A binder for this site on the mitochondrial import receptor subunit TOM20 of Linum tenue has to meet a chemically mixed surface. Phenylalanine and leucine side chains lie among glutamates, a lysine and an arginine, spread over helices and loops, so covering nonpolar surface also means approaching charges of both signs. Nothing here is measured: the structures are computed, and every verdict on binding comes from a prediction of the interface.

Target sequence: MEFSEEDFTRLLVMEQARKTAEANYAKNPLDADNLTKWGGALLQLCQLERGPEAMSRMINEAVSKFEEALDINPSKHEALWGMGNAETNLAFLIPDPDQAEEHFLAAAQLYQRALDEAPNNLIYRQSLMEVSKVCFTHLFGSWRCPDIARYPFYM

Starting design, a 65-residue minibinder: MFYKFLSSGMSDEEKERRALRYLEFLKEKALAVLESGGPDAAEIVEIIKREYIYVYNFIEELRRR

Predicted structure:
Amino acid sequence: MEFSEEDFTRLLVMEQARKTAEANYAKNPLDADNLTKWGGALLQLCQLERGPEAMSRMINEAVSKFEEALDINPSKHEALWGMGNAETNLAFLIPDPDQAEEHFLAAAQLYQRALDEAPNNLIYRQSLMEVSKVCFTHLFGSWRCPDIARYPFYM
Amino acid sequence: MFYKFLSSGMSDEEKERRALRYLEFLKEKALAVLESGGPDAAEIVEIIKREYIYVYNFIEELRRR
């Protein structure tokens, strides 16, 4: 897998977003928008990590930021969507289909919660539809571990 | 500049460790240049980007051996 010029641009942009979120957190730790942006940056950066263990650690750090955002604002649909993306990413790292299914189902629940809070959001509806298709394929016999580098992250 | 990290007799594991430290250095330098700005920031970042991609691909070649 080759590292592209676009990957380098994304690396720098997301590292700056992380640093900005950390600085903002030091000034206002109760900013749910900032925590959500921080989690989103971590999910983007995890795609540039080298190996599933490092990726998993960064995804779990992102979940922590989204959970803190939801503690502050339980209706923060962007954080719910972000957690759904985090669960989807964890599922793709897991070779055991039964364990992966648990994460896909969790992702579907989170996308549905995001959609309940923002019913006209087409991205949330598409996310729910896509994860449901992956679960259906898994349940009905054609499971393949997707190429994680090709799965889009929209954070 | 990267060739300063290579010596005869060095194991692939040590080459990779040094290359990874160099990647981190290049990343932090690019971020610092962007933060400080200046008329040459984009050109400097472009130079760093090319070196970063080269060293990254060097590591991938080591891992395939």

The starting design uses two helices. On helix 1, binder K27 pairs with target E15 and binder E28 with target K19, while A30, L31 and L34 lie against target L12. Helix 2 runs from binder K49, beside target E5 and F8, to binder E60 and R63, beside target R50. Each variant carries substitutions in the binder and is compared with the baseline, the best design up to that point.

Binding to the target under K49I is predicted to be severely impaired. The lysine rests against target E5 and F8 and forms a salt bridge with E5. Isoleucine is shorter, branched and uncharged, and with it the binder cannot be placed reliably. Loss of the charge pair is a plausible cause, though there are no new contacts to inspect.

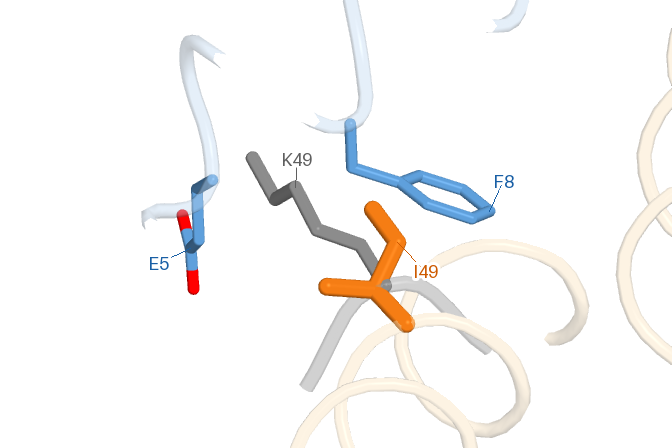
K49I beside target E5 and F8, with the old side chain in gray, the new one in orange and target residues in blue. Each close-up shows one of several predicted models, with close polar atoms joined by dashes; some don't hold up in repeat predictions, and the text doesn't count them.

The predicted effect of E28D on target engagement is negligible. Aspartate keeps the negative charge but is one methylene shorter, and the salt bridge to target K19 disappears with nothing in its place. That bridge therefore seems to contribute little, and the baseline stands.

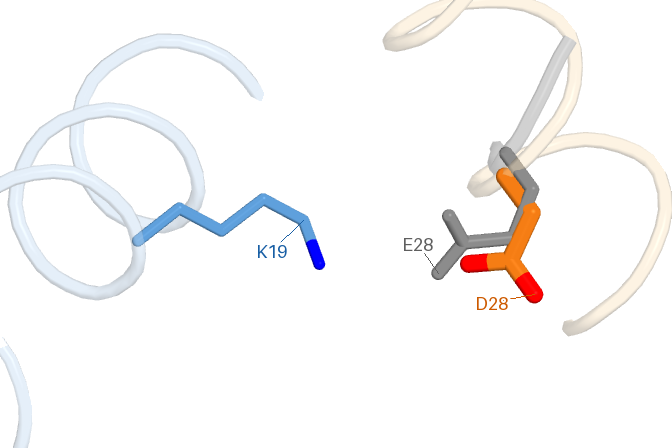
E28D shown with target K19.

Together, L34Y, K49V and Y52I appear to compromise predicted binding badly. In the baseline, binder L34 touches target L12, K49 pairs with target E5, and the Y52 ring covers target F3, F8 and L11. The variant adds bulk at the first position, removes the charge at the second and shrinks the third. Its placement is uncertain, and the blame cannot be divided among the substitutions.

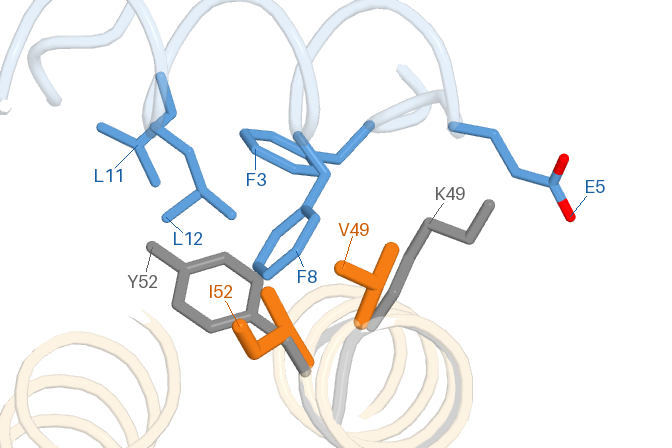
K49V and Y52I laid onto the baseline pose, with target F3, E5, F8, L11 and L12.

Under K49F, I53R and E60F, modelled binding is impaired. Binder F49 lies against target S4, E5 and F8, and F60 against target R50, but neither can form the salt bridge of the residue it replaces. Binder R53 gives up the isoleucine's contact with target E5 and only grazes target E2 and F3. New contacts elsewhere, including a hydrogen bond from binder R63 to the backbone of target R50, apparently do not compensate.

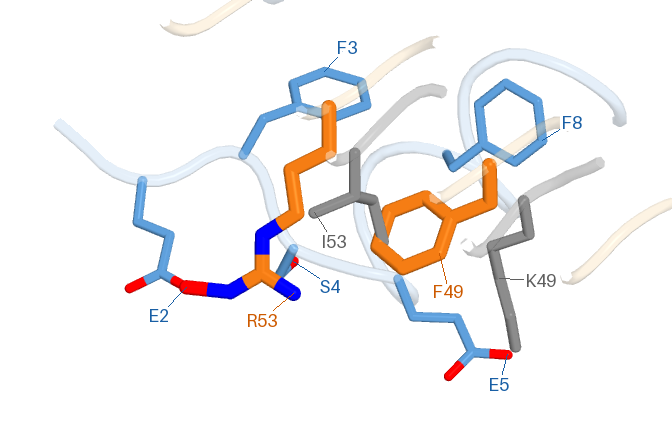
K49F and I53R with target E2, F3, S4, E5 and F8.

With L20D, computed target engagement improves. The leucine on helix 1 only brushes target R50, whereas the aspartate forms a salt bridge with it, and this complementary charge probably explains the gain. Helix 2 also adjusts: binder Y56 trades its hydrogen bond to target R50 for one to the backbone of target L48, I53 reaches target S4, and N57 meets target E2. The L20D variant becomes the baseline.

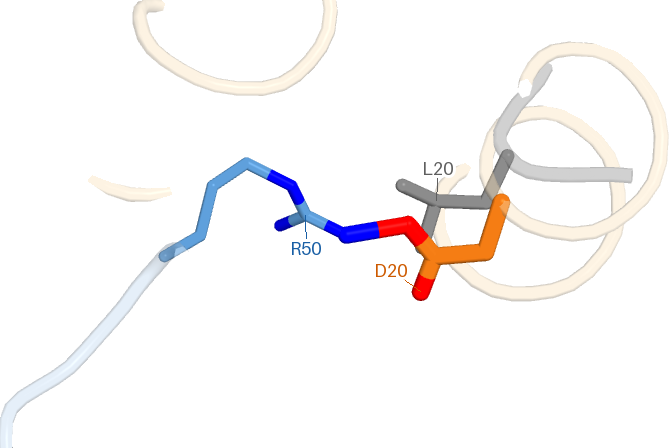
L20D shown with target R50.

The combination of D20K, E28Q and I53L appears to weaken predicted binding. Lysine at position 20 has the same charge as target R50 and loses the contact. Binder Q28 keeps only a faint contact with target K19, while L53 meets target F3, S4 and E5 just as isoleucine does. Binder Y56 and N57 also lose their hydrogen bonds to the target backbone. The charge reversal is the likeliest cause, although this variant does not isolate it.

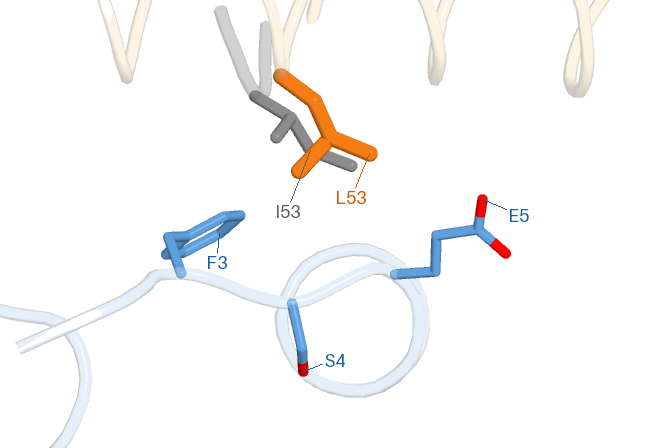
I53L with target F3, S4 and E5.

Binding under L23A is expected to be preserved. The leucine has no persistent target contact in this baseline, yet the smaller alanine sits against target R50. That arginine also gains a salt bridge from binder E24 and a hydrogen bond from Y52, while losing its contact with binder E60. The rearrangement brings no net benefit, and L23 is retained.

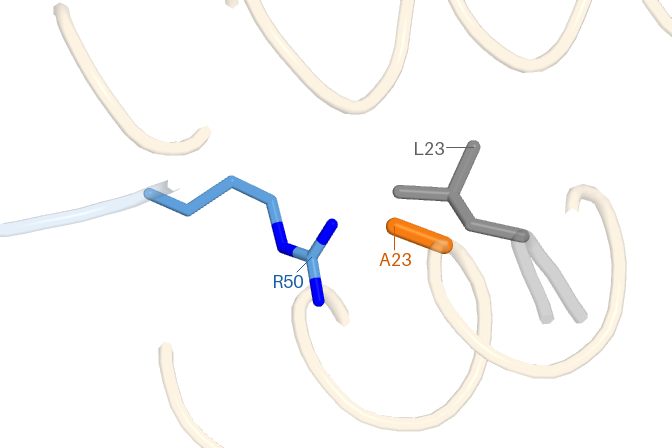
L23A shown with target R50.

For A19G, predicted engagement is comparable to the baseline. Neither residue at this helix 1 position stays in contact with the target, and the only change at the interface is that binder R63 no longer rests on target R50. Glycine generally destabilizes helices, but no cost is evident here. The substitution is not carried forward.

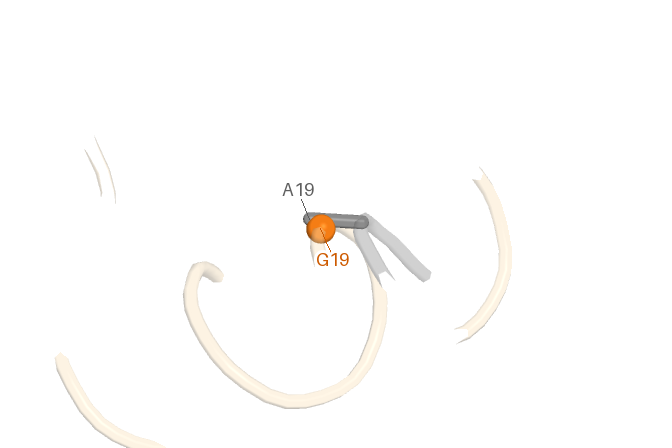
A19G, with no target residue close enough to be drawn.

In the model, A30I appears to compromise binding. Alanine touches target L12, and the larger isoleucine reaches target F8 as well. Binder I53 also gains contact with F8, but the salt bridge from binder E28 to target K19 and the contact of E60 with target R50 are lost. The extra bulk may shift the helices, so that more nonpolar contact locally gives a poorer fit overall.

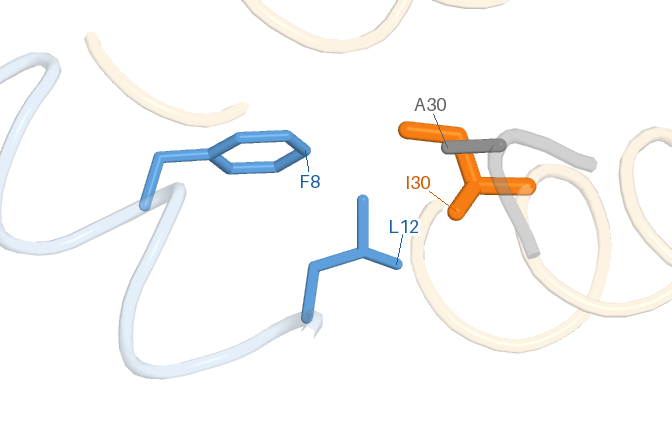
A30I with target F8 and L12.

Binding under E60Q is predicted to be improved. In this baseline, the glutamate lies against target R50 without the salt bridge it forms in the starting design, and the neutral glutamine makes only marginal contact. A close approach between the positive charges of binder R63 and target R50 also disappears. That relief may help, but L23A removes it too without a gain, so the contacts give no full explanation. E60Q joins L20D in the baseline.

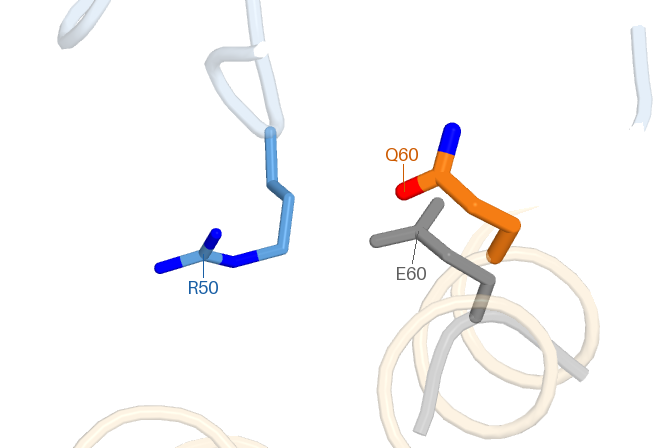
E60Q shown with target R50.

F58Y leaves computed target engagement essentially unchanged. Neither ring at this helix 2 position makes lasting contact with the target, so the added hydroxyl finds no partner there. The baseline keeps its phenylalanine.

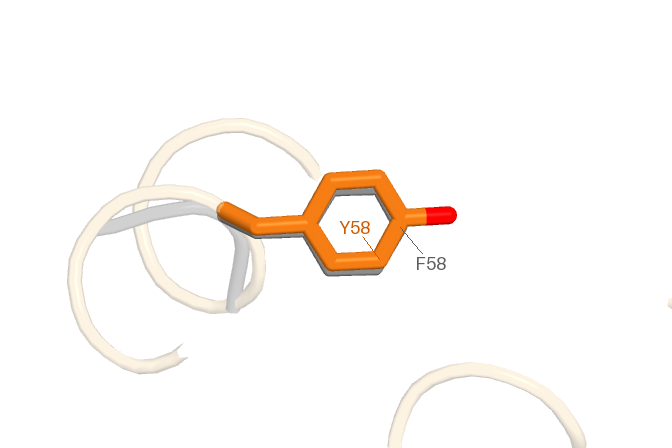
F58Y, with no target residue near enough to be shown.

Introduced together, E16A, F25R and Q60M appear to boost predicted binding. Positions 16 and 25 are out of steady contact before and after, while methionine at 60 settles against target R50, which glutamine only skims. A flexible, uncharged side chain is a reasonable partner for the nonpolar stem of an arginine. Binder Y52 gains a hydrogen bond to R50, although R63 loses some contact with it and binder E24 comes near the like charge of target E49. No substitution can be credited alone, and all three enter the baseline.

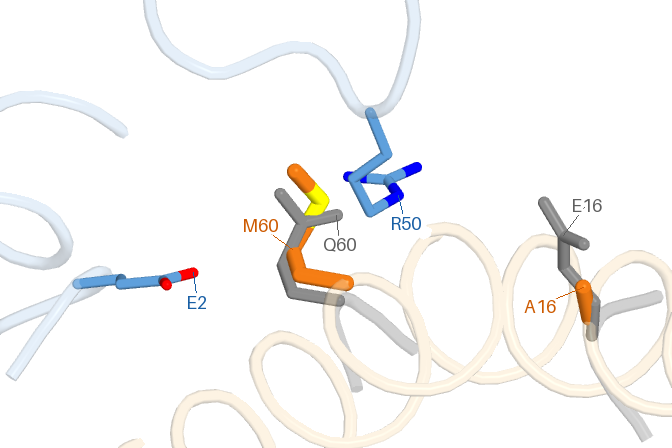
Q60M and E16A with target E2 and R50.

When F58Y is applied to this new baseline, modelled binding is preserved. The position again has no steady partner on the target, which suggests that the interface is indifferent to the choice between these rings. F58 stays.

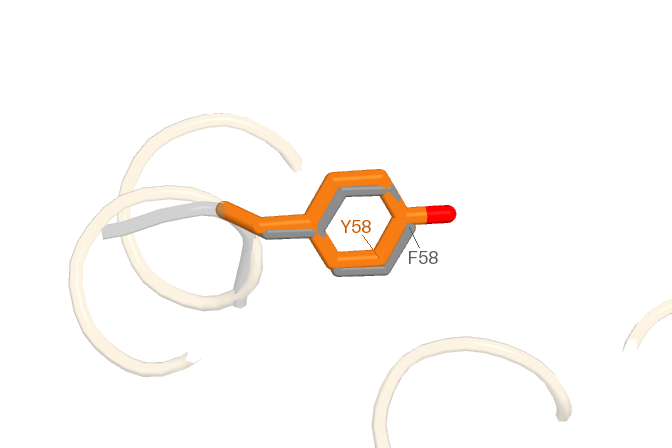
F58Y on the updated baseline, with no target residue within drawing range.

With V45G, I53L and Y56L, predicted engagement falls sharply. In the baseline, binder V45 lightly touches target F8 and L12, and I53 lies along target F3, S4 and E5. Binder Y56 contacts target F3, L48 and R50 and hydrogen-bonds to the backbone of L48 and E49, which a leucine side chain cannot do. The variant has no dependable placement. Loss of the tyrosine and a glycine within helix 2 are both plausible causes, and they cannot be separated.

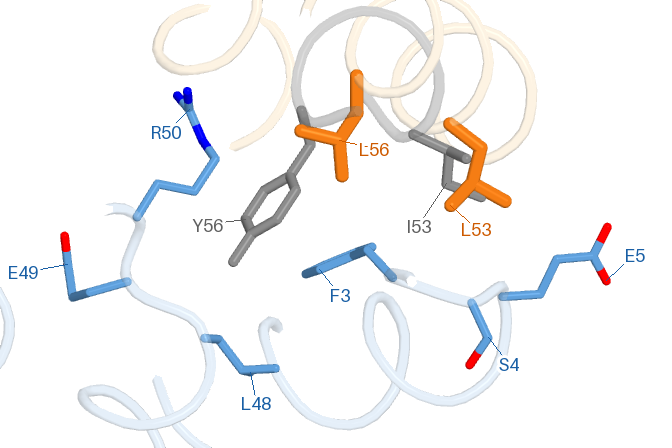
Y56L and I53L with target F3, S4, E5, L48, E49 and R50.

K29E appears to be neutral in the prediction. It reverses a charge on helix 1, but neither side chain engages the target, and binder R63 merely regains contact with target R50. The baseline is unchanged.

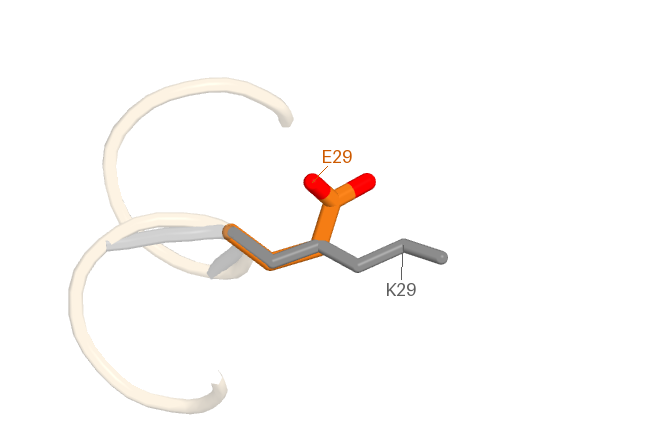
K29E, with no target residue close enough to be drawn.

Under A19G, L23A and K29E combined, binding is predicted to be severely impaired, and the binder's position becomes uncertain. Each substitution is neutral alone, although A19G and L23A are tested singly only on an earlier baseline. In the present one, binder L23 rests against target R50, while A19 and K29 remain out of contact. Trimming that leucine and placing glycine one turn away may together unsettle the stretch of helix 1 that presents D20.

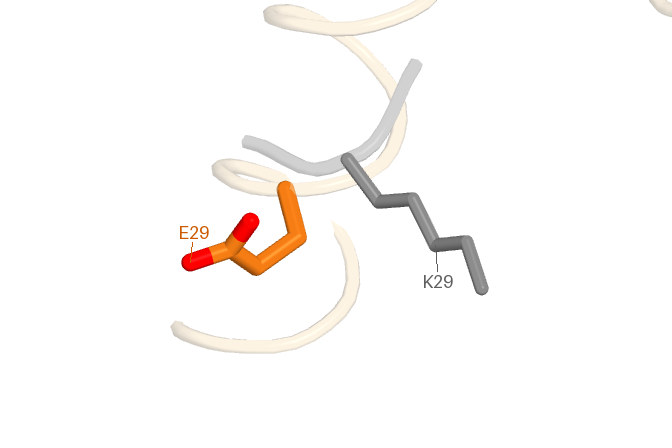
K29E laid onto the baseline pose, with no target residue near enough to be shown.

For K49L, computed engagement is far below the baseline. Leucine keeps the lysine's contacts with target E5 and F8, and binder L34 even gains contact with target L12, but the salt bridge to E5 is gone. Every uncharged replacement tried at position 49, alone or in combination, is in a variant that fares worse, which points to the charge as the important feature.

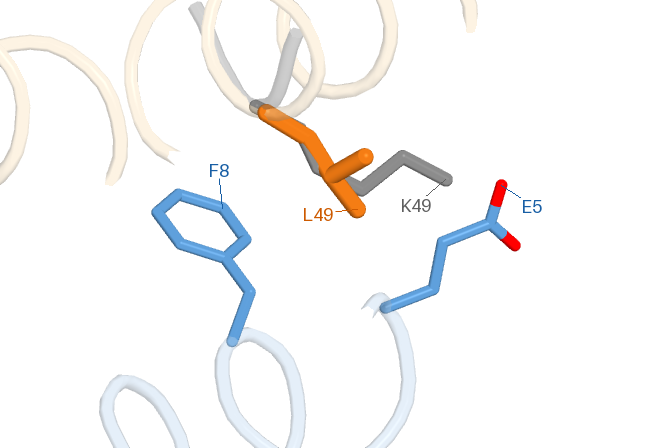
K49L with target E5 and F8.

The best design overall carries E16A, L20D, F25R and E60M, the last reached by way of glutamine. Its interface is predicted with confidence, and its computed binding is far better than that of the starting design.

Final design: MFYKFLSSGMSDEEKARRADRYLERLKEKALAVLESGGPDAAEIVEIIKREYIYVYNFIMELRRR

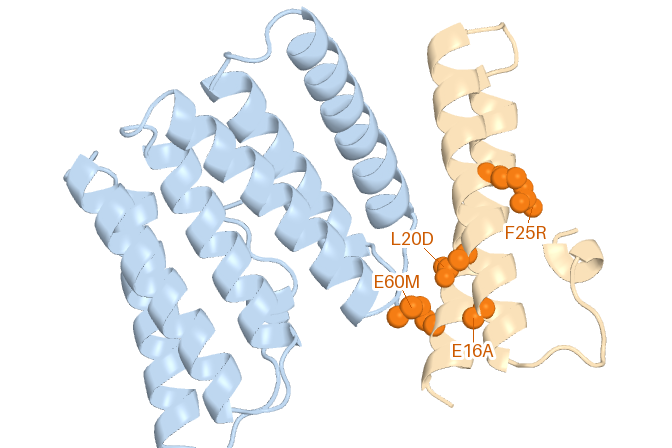
The final complex, with the target in pale blue, the binder in pale orange and the side chains that differ from the start as orange spheres.

The predictions favor a binder that holds a nonpolar patch between complementary charges. The clearest preferences are lysine at binder position 49, facing target E5, and aspartate at 20, facing target R50. Binder E24 also pairs with R50, and K27 with target E15, though neither is varied. Around R50, the favored design places the uncharged L23, I59 and M60, so not every neighbor of this arginine needs to be acidic. Target F3, F8, L11 and L12 are covered by binder A30, L31, Y52, I53 and Y56, with a small side chain preferred at 30. The tyrosines supply both ring contact and hydrogen bonds and seem worth keeping, although they are replaced only in combinations.

The predictions disfavor a nonpolar residue at 49, added bulk at 30 and, less certainly, a positive charge at 20. Positions 28, 29 and 58 tolerate the single substitutions tried, but changes that are harmless separately cannot be assumed harmless together, particularly when they put glycine in a helix and trim a nearby contact.